The target is a DUF3617 family protein from Oxalobacteraceae.

Target sequence: MKHTFIALPFIAAFTALAHGASAWEWILRPADMKYVIYGGELGDPYTPTSHDVHAAFYIRGQAAKEMFKAMGPDKKSECFIEKDGRIREKEHVTCRFRPSQGYECDFGFDLTTGKSIGGSIC

Starting antibody Fv, with heavy (HC) and light (LC) chains each numbered sequentially: VH: EVKLVESGPELKKPGETVKISCKASGFTSTNAEMNWVKQAPGKGLKWMGWINVGTGTLTYADDFKGRFAFSLETSASTAYLQINNLKNEDTATYFCARQDFASGGNFYWGQGTTLTVSS VL: DIVMTQAPATLSVTPGDRVSLSCRASQSVGAFLYWYQQKSHESPRLLLKYAKTLVSGIPSRFSGSGSGSDFTLTINSVEPEDVGMYYCQNVYLFYSTFGGGTKLEIK

A model of the two together, with the target as the first chain:
Amino acid sequence: MKHTFIALPFIAAFTALAHGASAWEWILRPADMKYVIYGGELGDPYTPTSHDVHAAFYIRGQAAKEMFKAMGPDKKSECFIEKDGRIREKEHVTCRFRPSQGYECDFGFDLTTGKSIGGSIC
Amino acid sequence: EVKLVESGPELKKPGETVKISCKASGFTSTNAEMNWVKQAPGKGLKWMGWINVGTGTLTYADDFKGRFAFSLETSASTAYLQINNLKNEDTATYFCARQDFASGGNFYWGQGTTLTVSS
Amino acid sequence: DIVMTQAPATLSVTPGDRVSLSCRASQSVGAFLYWYQQKSHESPRLLLKYAKTLVSGIPSRFSGSGSGSDFTLTINSVEPEDVGMYYCQNVYLFYSTFGGGTKLEIK
């Protein structure tokens, strides 16, 4: 008895190509991030309490680049004046591009309500 | 209790390579960034970048993207600054400065390593 | 890069004077600002973090004020041991820059 082994490799190769190169994949990716938990205002913070506590998040790298691309078009901002710099905003999410530093995004939340409040200081 | 000790003075010629070490002791976590700072003779402080002690993530200031490399030897609690293809303008004191997030973001400084590059 | 501008470049004072050192950022850095003293041939010494927070072990004659882009280091009553260079540093997010420094000297 001999098994017909040749047909399985072709079908497996076809399915691997369909999953690998050309399609969006739901992949959990590491991100380069900083954060702060604070009370009061981001520009003048103090010790948080159970009734006054916020978070701000700052990301860069591939995650920020992907967010920037999804948030078009570019806009003008009086708070971001950089030669050849670009900014994109959606409500309280802000992403910036600087030719020398790449992409950065910020966002934040009021942790007592879960409401979006942003992470920009300007 | 906490301490950063840098390697001793270096005398080099243009085109050579130097590797400066910064040994950390007394710190209780790796939640920190090891920064490197250049001070040319008679000049101010110039931030070069950092390496995250826990993750190895790198950040270089624009002027230090190239001949400069940060690295870690975690088994020895030691950070390194390597400078390749040395130039006369690399003559400076180089400080390691650890921003320790477990201590509320305080910076702790090494004693500085003096590098002289001359022909 | 965020440019940090310190003024004055040199400050000559008499012991007991109240002095103020200026640090200005080219864009807002919020409260992400540190102040240092550097004495001749020494490592920088951290005085204040987050613009206004006095570091443990630093004399209470040192204080900080400001936020956003304009910051001030105040020495309420200068003592002879305060001679040295003073630097501001932004630690805004992922990057950092130092100011050019202010030299404090006694007349």

All structures and binding outcomes here are computer predictions, not measurements.

## LC Gly30Ala

What does LC Gly30Ala, in CDR-L1, do to predicted binding?

It improves it, and this variant becomes the parent sequence. Gly30 grazes target Gly43 and Ile121, whereas alanine lightly touches Leu42 and Ile121, and LC Ser67 now rests against target Gly43. The added methyl group may suit these hydrophobic neighbours while steadying the loop.

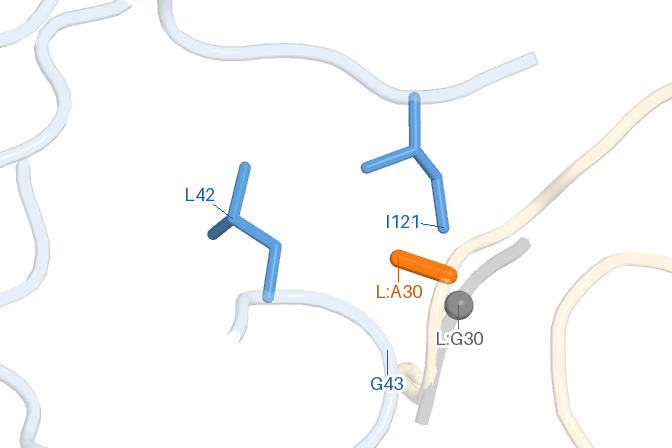
LC Gly30Ala beside target Leu42, Gly43 and Ile121, with the old side chain gray, the new one orange and target residues blue. In every panel, a dashed line is a polar contact in that particular model; the text counts only contacts that most of the models share.

## LC Ser28Pro

How does LC Ser28Pro, in the same loop, compare with the parent sequence?

It scores about level and is not kept. Proline turns serine's glancing contact with target Ile121 into real packing, but LC Ser67 leaves target Gly43. The gain and loss may cancel.

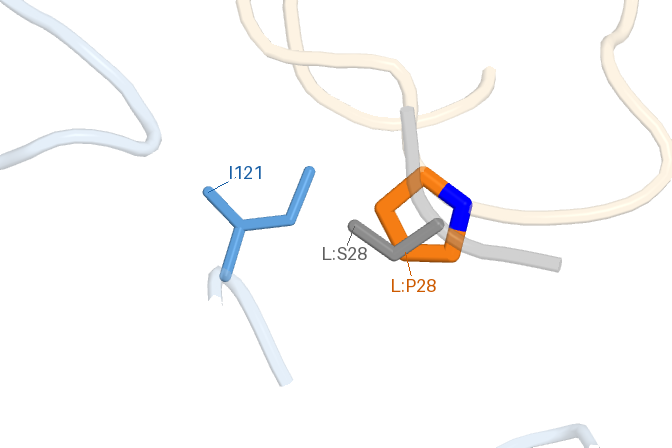
LC Ser28Pro with target Ile121.

## LC Tyr95Phe

Does LC Tyr95Phe, in CDR-L3, change predicted binding?

Predicted binding is essentially unchanged, so tyrosine stays. Without the hydroxyl, the hydrogen bond to target Arg60 disappears, as does one between HC Asp62 and target Ser100. The ring still lies against target Gln101, suggesting that the hydroxyl is dispensable.

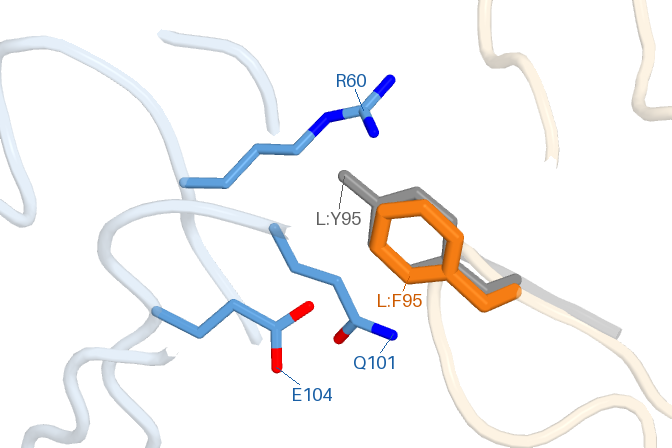
LC Tyr95Phe with target Arg60, Gln101 and Glu104.

## LC Lys52Asn

What follows from LC Lys52Asn in CDR-L2?

Predicted affinity falls, and the swap is dropped. Lysine forms a salt bridge with target Asp44, while the shorter, neutral asparagine makes no lasting contact. LC Ser67 also loses target Gly43. This acidic spot on the target appears to favor a long, positive partner.

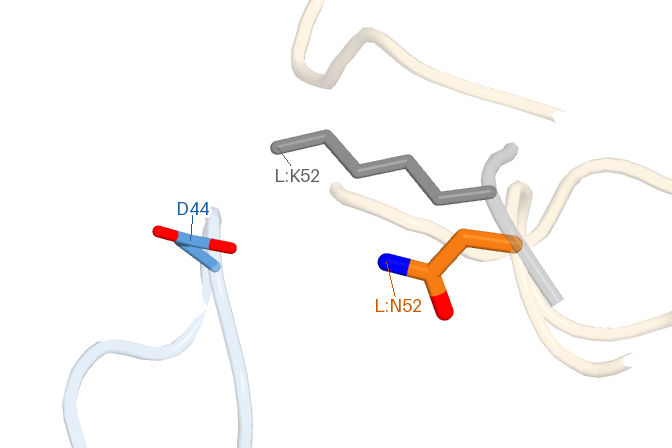
LC Lys52Asn with target Asp44.

## HC Thr59Asp

How does the modelled interface respond to HC Thr59Asp in CDR-H2?

It deteriorates, so threonine stays. The hydrogen bond to target Arg60 becomes a salt bridge, and LC Gln27 and Ser28 gain hydrogen bonds to target Arg98 and the Ile121 backbone. However, HC Asp62 and Lys65 both lose their hydrogen bonds to target Ser100. That loss, or the cost of stripping water from a carboxylate, may outweigh the gains.

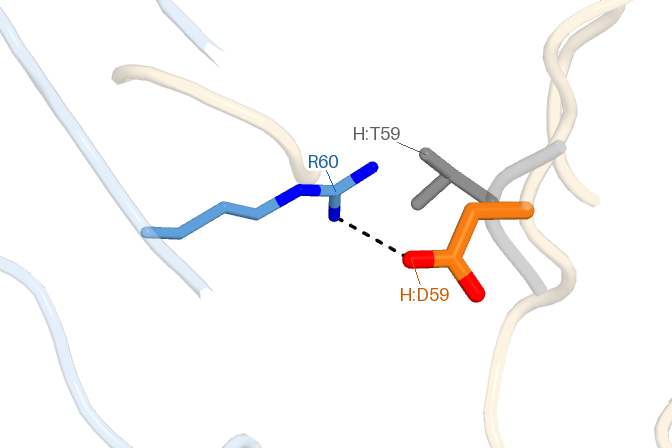
HC Thr59Asp with target Arg60.

## LC Tyr92Met

Where does LC Tyr92Met, in CDR-L3, score?

It comes out about even with the parent sequence, which stands. Tyrosine only brushes target Ser120. The flexible, nonpolar methionine packs against target Ile121, as does LC Phe32, but LC Ser67 loses target Gly43. The extra hydrophobic contact brings no clear net benefit.

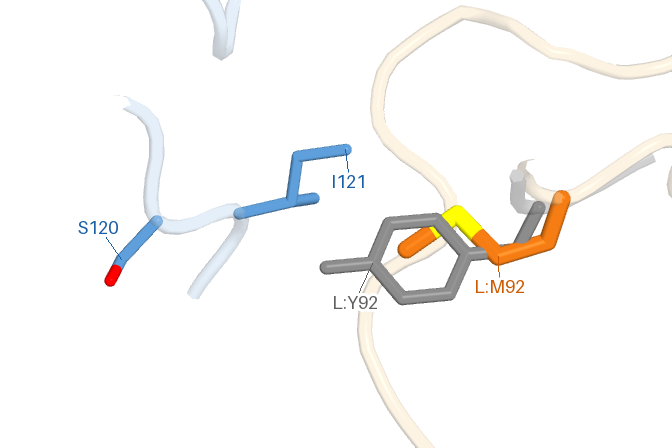
LC Tyr92Met with target Ser120 and Ile121.

## LC Tyr92His

What happens with LC Tyr92His?

Predicted binding is little changed, and tyrosine remains. The smaller, polar histidine gives up the faint touch on target Ser120 and finds no steady partner. LC Gln27 and Ser28 gain hydrogen bonds to target Arg98 and Ile121, while HC Asp62 loses its bond to Ser100. Position 92 seems to contribute little in this parent sequence.

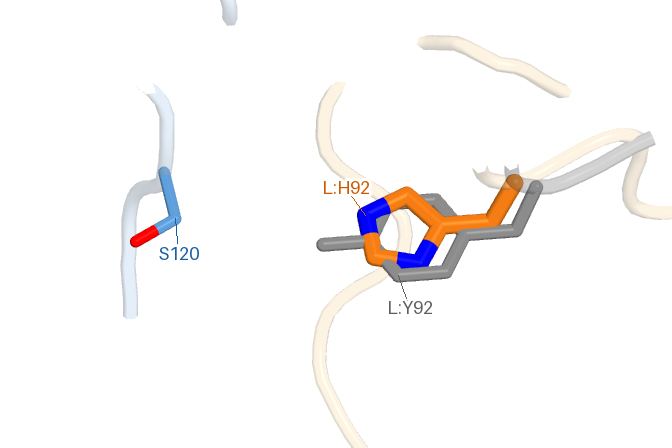
LC Tyr92His with target Ser120.

## HC Thr55Met

How does HC Thr55Met, in CDR-H2, fare?

It scores below the parent sequence and is set aside. Neither threonine nor methionine holds a steady contact with the target, so the contacts do not explain the drop.

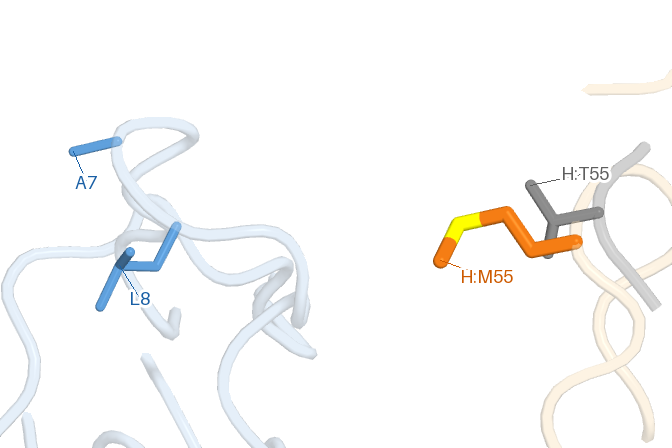
HC Thr55Met with target Ala7 and Leu8.

## LC Phe94Ser

What does LC Phe94Ser, in CDR-L3, do to predicted affinity?

Predicted affinity falls sharply, and phenylalanine stays. Its ring packs across target Asp32, Met33, Lys34, Tyr58, Ile59 and Arg60. Serine retains only Arg60 from that patch, hydrogen-bonding to it and to target Glu104.

The binder shifts position, losing the hydrogen bonds from LC Asp1 to target Gln101 and from the LC Leu93 backbone to target Lys34. New HC contacts with target Lys34, Ser100 and Gln101 do not compensate. The ring probably anchors the binder on these strands by covering a surface that serine is too small to fill.

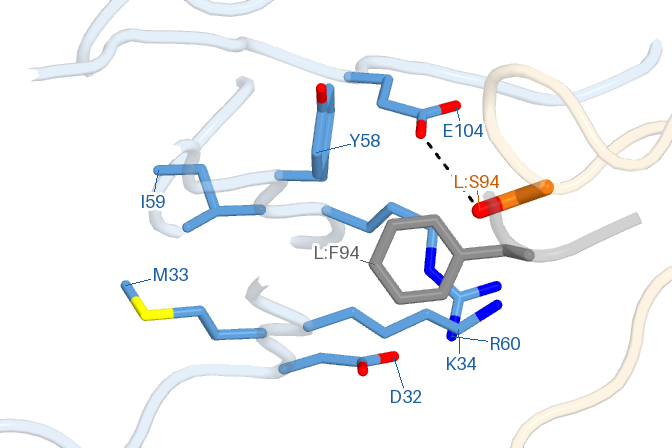
LC Phe94Ser with target Asp32, Met33, Lys34, Tyr58, Ile59, Arg60 and Glu104.

## HC Trp50Glu

What is the effect of HC Trp50Glu in CDR-H2?

The modelled interface holds about steady, and the swap is not adopted. Tryptophan only skims target Lys34 and Arg60, whereas glutamate forms a salt bridge with Lys34. LC Gln27, Ser28 and Ala31 also gain hydrogen bonds to target Arg98, Ile121 and Leu42, respectively. A second acid may add little because HC Glu33 already pairs with Lys34.

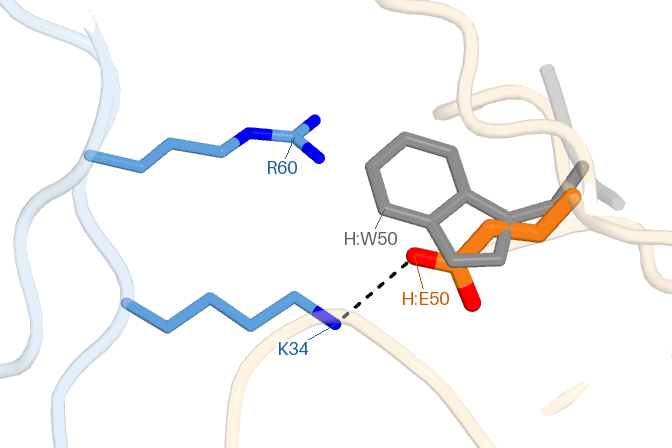
HC Trp50Glu with target Lys34 and Arg60.

## LC Ala31Gln

How does LC Ala31Gln, in CDR-L1, affect predicted binding?

Predicted binding is reduced, so alanine stays. Alanine sits against target Pro45. Glutamine keeps that contact and also packs against target Gly43 and hydrogen-bonds to its backbone, but LC Ser67 loses Gly43. The longer side chain may crowd this target loop.

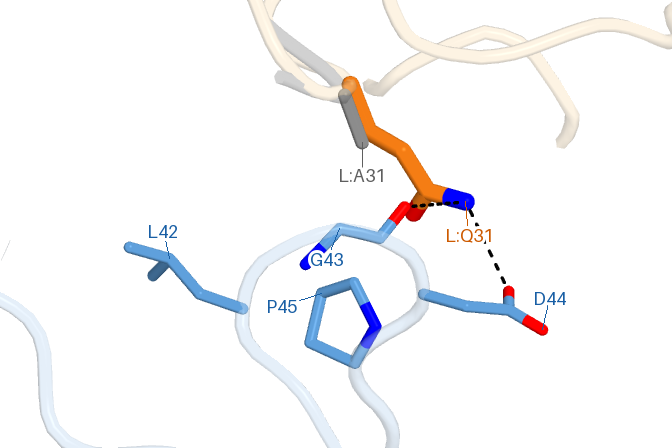
LC Ala31Gln with target Leu42, Gly43, Asp44 and Pro45.

## HC Thr57His

Where does HC Thr57His, in CDR-H2, land against the parent sequence?

It scores below it and is discarded. Threonine lightly touches target Asp32 and Arg60, and histidine brushes only Asp32. The bulkier ring may fit less well, though such faint contacts explain little.

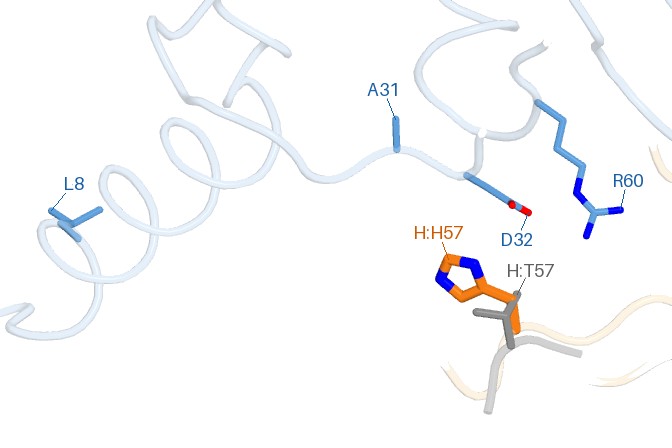
HC Thr57His with target Leu8, Ala31, Asp32 and Arg60.

## HC Glu33Pro

What becomes of the modelled interface with HC Glu33Pro in CDR-H1?

It deteriorates severely, and glutamate stays. Glu33 forms a salt bridge with target Lys34, while the proline variant cannot be placed reliably on the target. Proline both removes the charge and constrains the backbone, so the lost bridge, a distorted loop or both could be responsible.

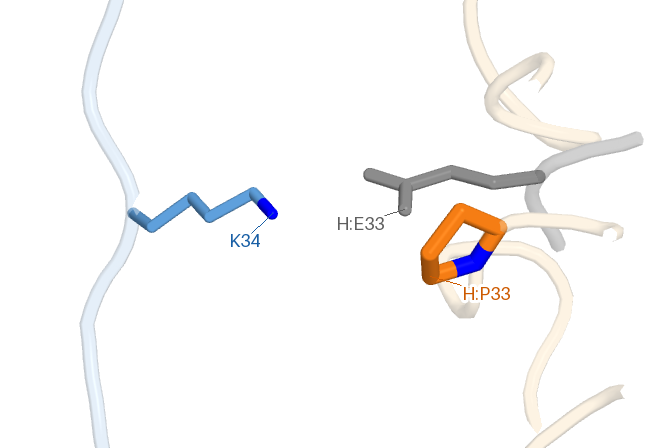
HC Glu33Pro with target Lys34.

## HC Thr55Leu

What does HC Thr55Leu do in CDR-H2?

Predicted affinity falls, and the parent sequence stands. Leucine, like threonine, has no stable target contact. Since methionine also scores lower, a small polar residue may suit the loop itself, but the contacts offer no explanation.

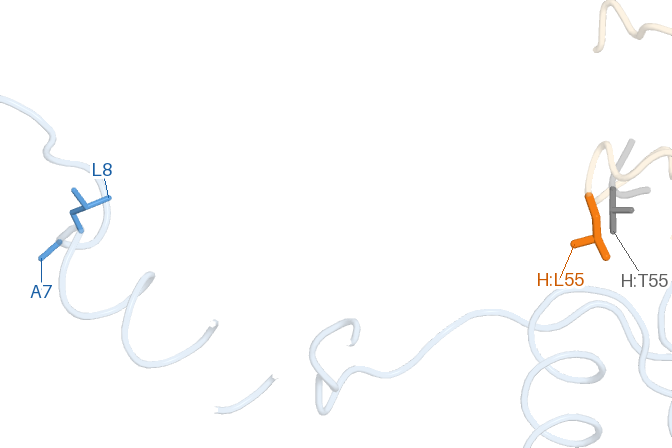
HC Thr55Leu with target Ala7 and Leu8.

## LC Leu93Ala

How does LC Leu93Ala, in CDR-L3, compare?

It scores above the parent sequence and replaces it, carrying LC Gly30Ala along. Alanine preserves leucine's backbone hydrogen bond to target Lys34 and its packing against Tyr58. LC Asp1, Gln27 and Ser28 gain hydrogen bonds to target Glu82, Arg98 and Ile121, while HC Asp62 loses its bond to Ser100.

Shedding leucine's branched, nonpolar bulk may let the LC settle better. The Gln27 and Ser28 bonds are unlikely to be the whole reason, since they also appear in variants that score no higher.

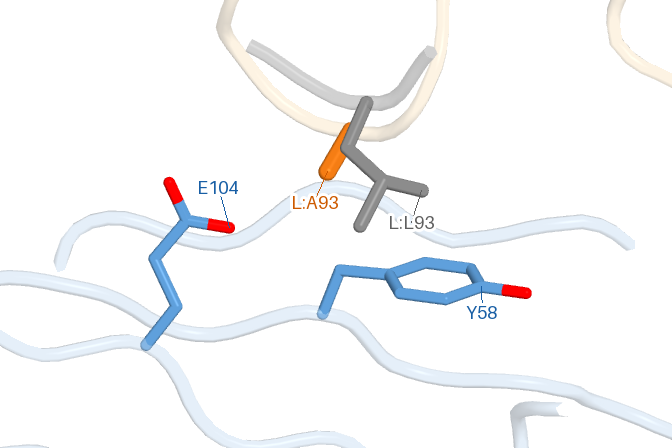
LC Leu93Ala with target Tyr58 and Glu104.

## LC Ala93Lys

What comes of LC Ala93Lys?

Predicted binding stays about the same, so alanine is retained. Lysine keeps the contacts with target Lys34 and Tyr58 and adds salt bridges to Glu104 and Asp106, but it comes close to the positive Arg96. HC Asp62 trades packing for a hydrogen bond at target Ser100, and LC Tyr95 loses its packing against Glu104. A long side chain evidently can fit here, though repulsion may offset its attractions.

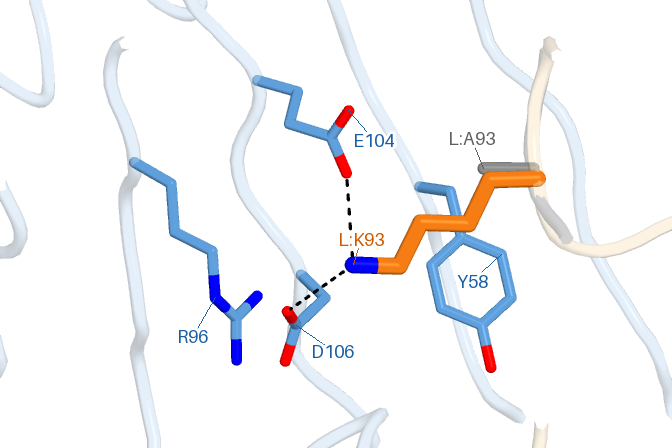
LC Ala93Lys with target Tyr58, Arg96, Glu104 and Asp106.

## LC Ser28Pro with Ala93

What does LC Ser28Pro do now that the parent sequence carries LC Leu93Ala?

Predicted affinity rises, and the swap is kept. Serine here hydrogen-bonds to the backbone of target Ile121 and packs against Ile121 and Cys122. Proline exchanges these contacts for packing against target Cys79. LC Tyr92 gains a hydrogen bond to target Asp106, although LC Asp1 lies near the like-charged Glu82.

The same swap was neutral alongside Leu93, when proline met Ile121 instead. Its rigid, nonpolar ring may pay off only once Ala93 lets the LC sit differently.

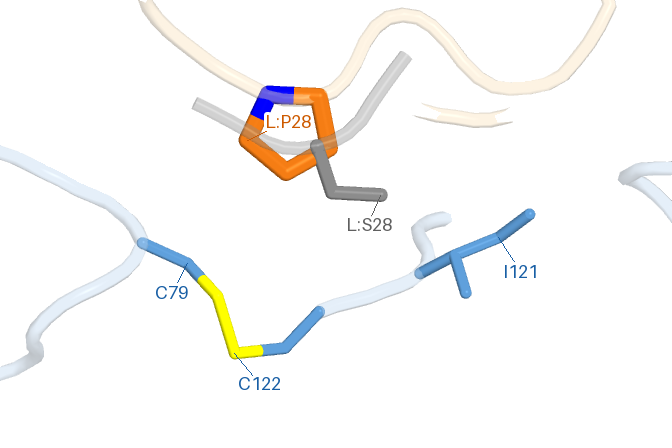
LC Ser28Pro with target Cys79, Ile121 and Cys122.

## The resulting design

The best design overall is LC Ser28Pro + Gly30Ala + Leu93Ala. It scores far above the starting antibody, and its interface is predicted with confidence.

Final sequence: VH: EVKLVESGPELKKPGETVKISCKASGFTSTNAEMNWVKQAPGKGLKWMGWINVGTGTLTYADDFKGRFAFSLETSASTAYLQINNLKNEDTATYFCARQDFASGGNFYWGQGTTLTVSS VL: DIVMTQAPATLSVTPGDRVSLSCRASQPVAAFLYWYQQKSHESPRLLLKYAKTLVSGIPSRFSGSGSGSDFTLTINSVEPEDVGMYYCQNVYAFYSTFGGGTKLEIK

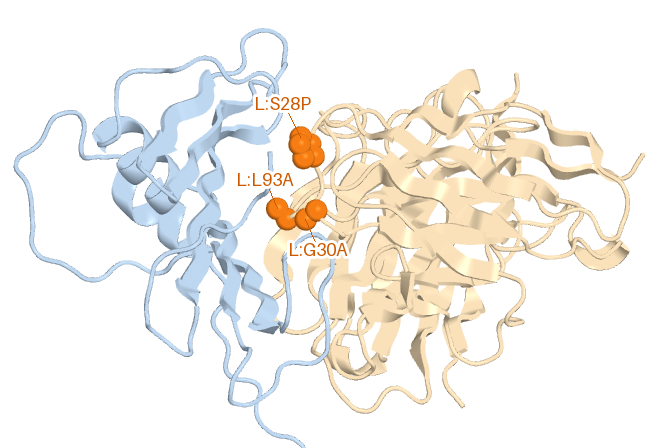
The whole final complex, with the target pale blue, the binder pale orange and side chains that differ from the start as orange spheres.

## What this target wants

The predictions favor a large aromatic side chain at LC 94, covering the target strands from Asp32 to Lys34 and Tyr58 to Arg60. They also favor opposite charges at two sites: HC Glu33 facing target Lys34, and LC Lys52 facing target Asp44.

Around these anchors, compact side chains do well in the models. Alanine suits LC 30 and 31, against target Leu42, Ile121 and Pro45. Alanine also suits LC 93, where the backbone bonds to target Lys34, and with it in place proline at LC 28 is favored against target Cys79. LC 92, the hydroxyl of LC Tyr95 and HC 50 appear more forgiving, at least before the swaps at LC 93 and 28.

The predictions argue against shrinking LC Phe94 to serine, removing the charge at LC 52, placing proline at HC 33 or lengthening LC 31 to glutamine. Threonine is preferred over the replacements tried at HC 55, 57 and 59. An extra salt bridge is not enough by itself, since those introduced at HC 50, HC 59 and LC 93 all leave predicted binding unchanged or reduced.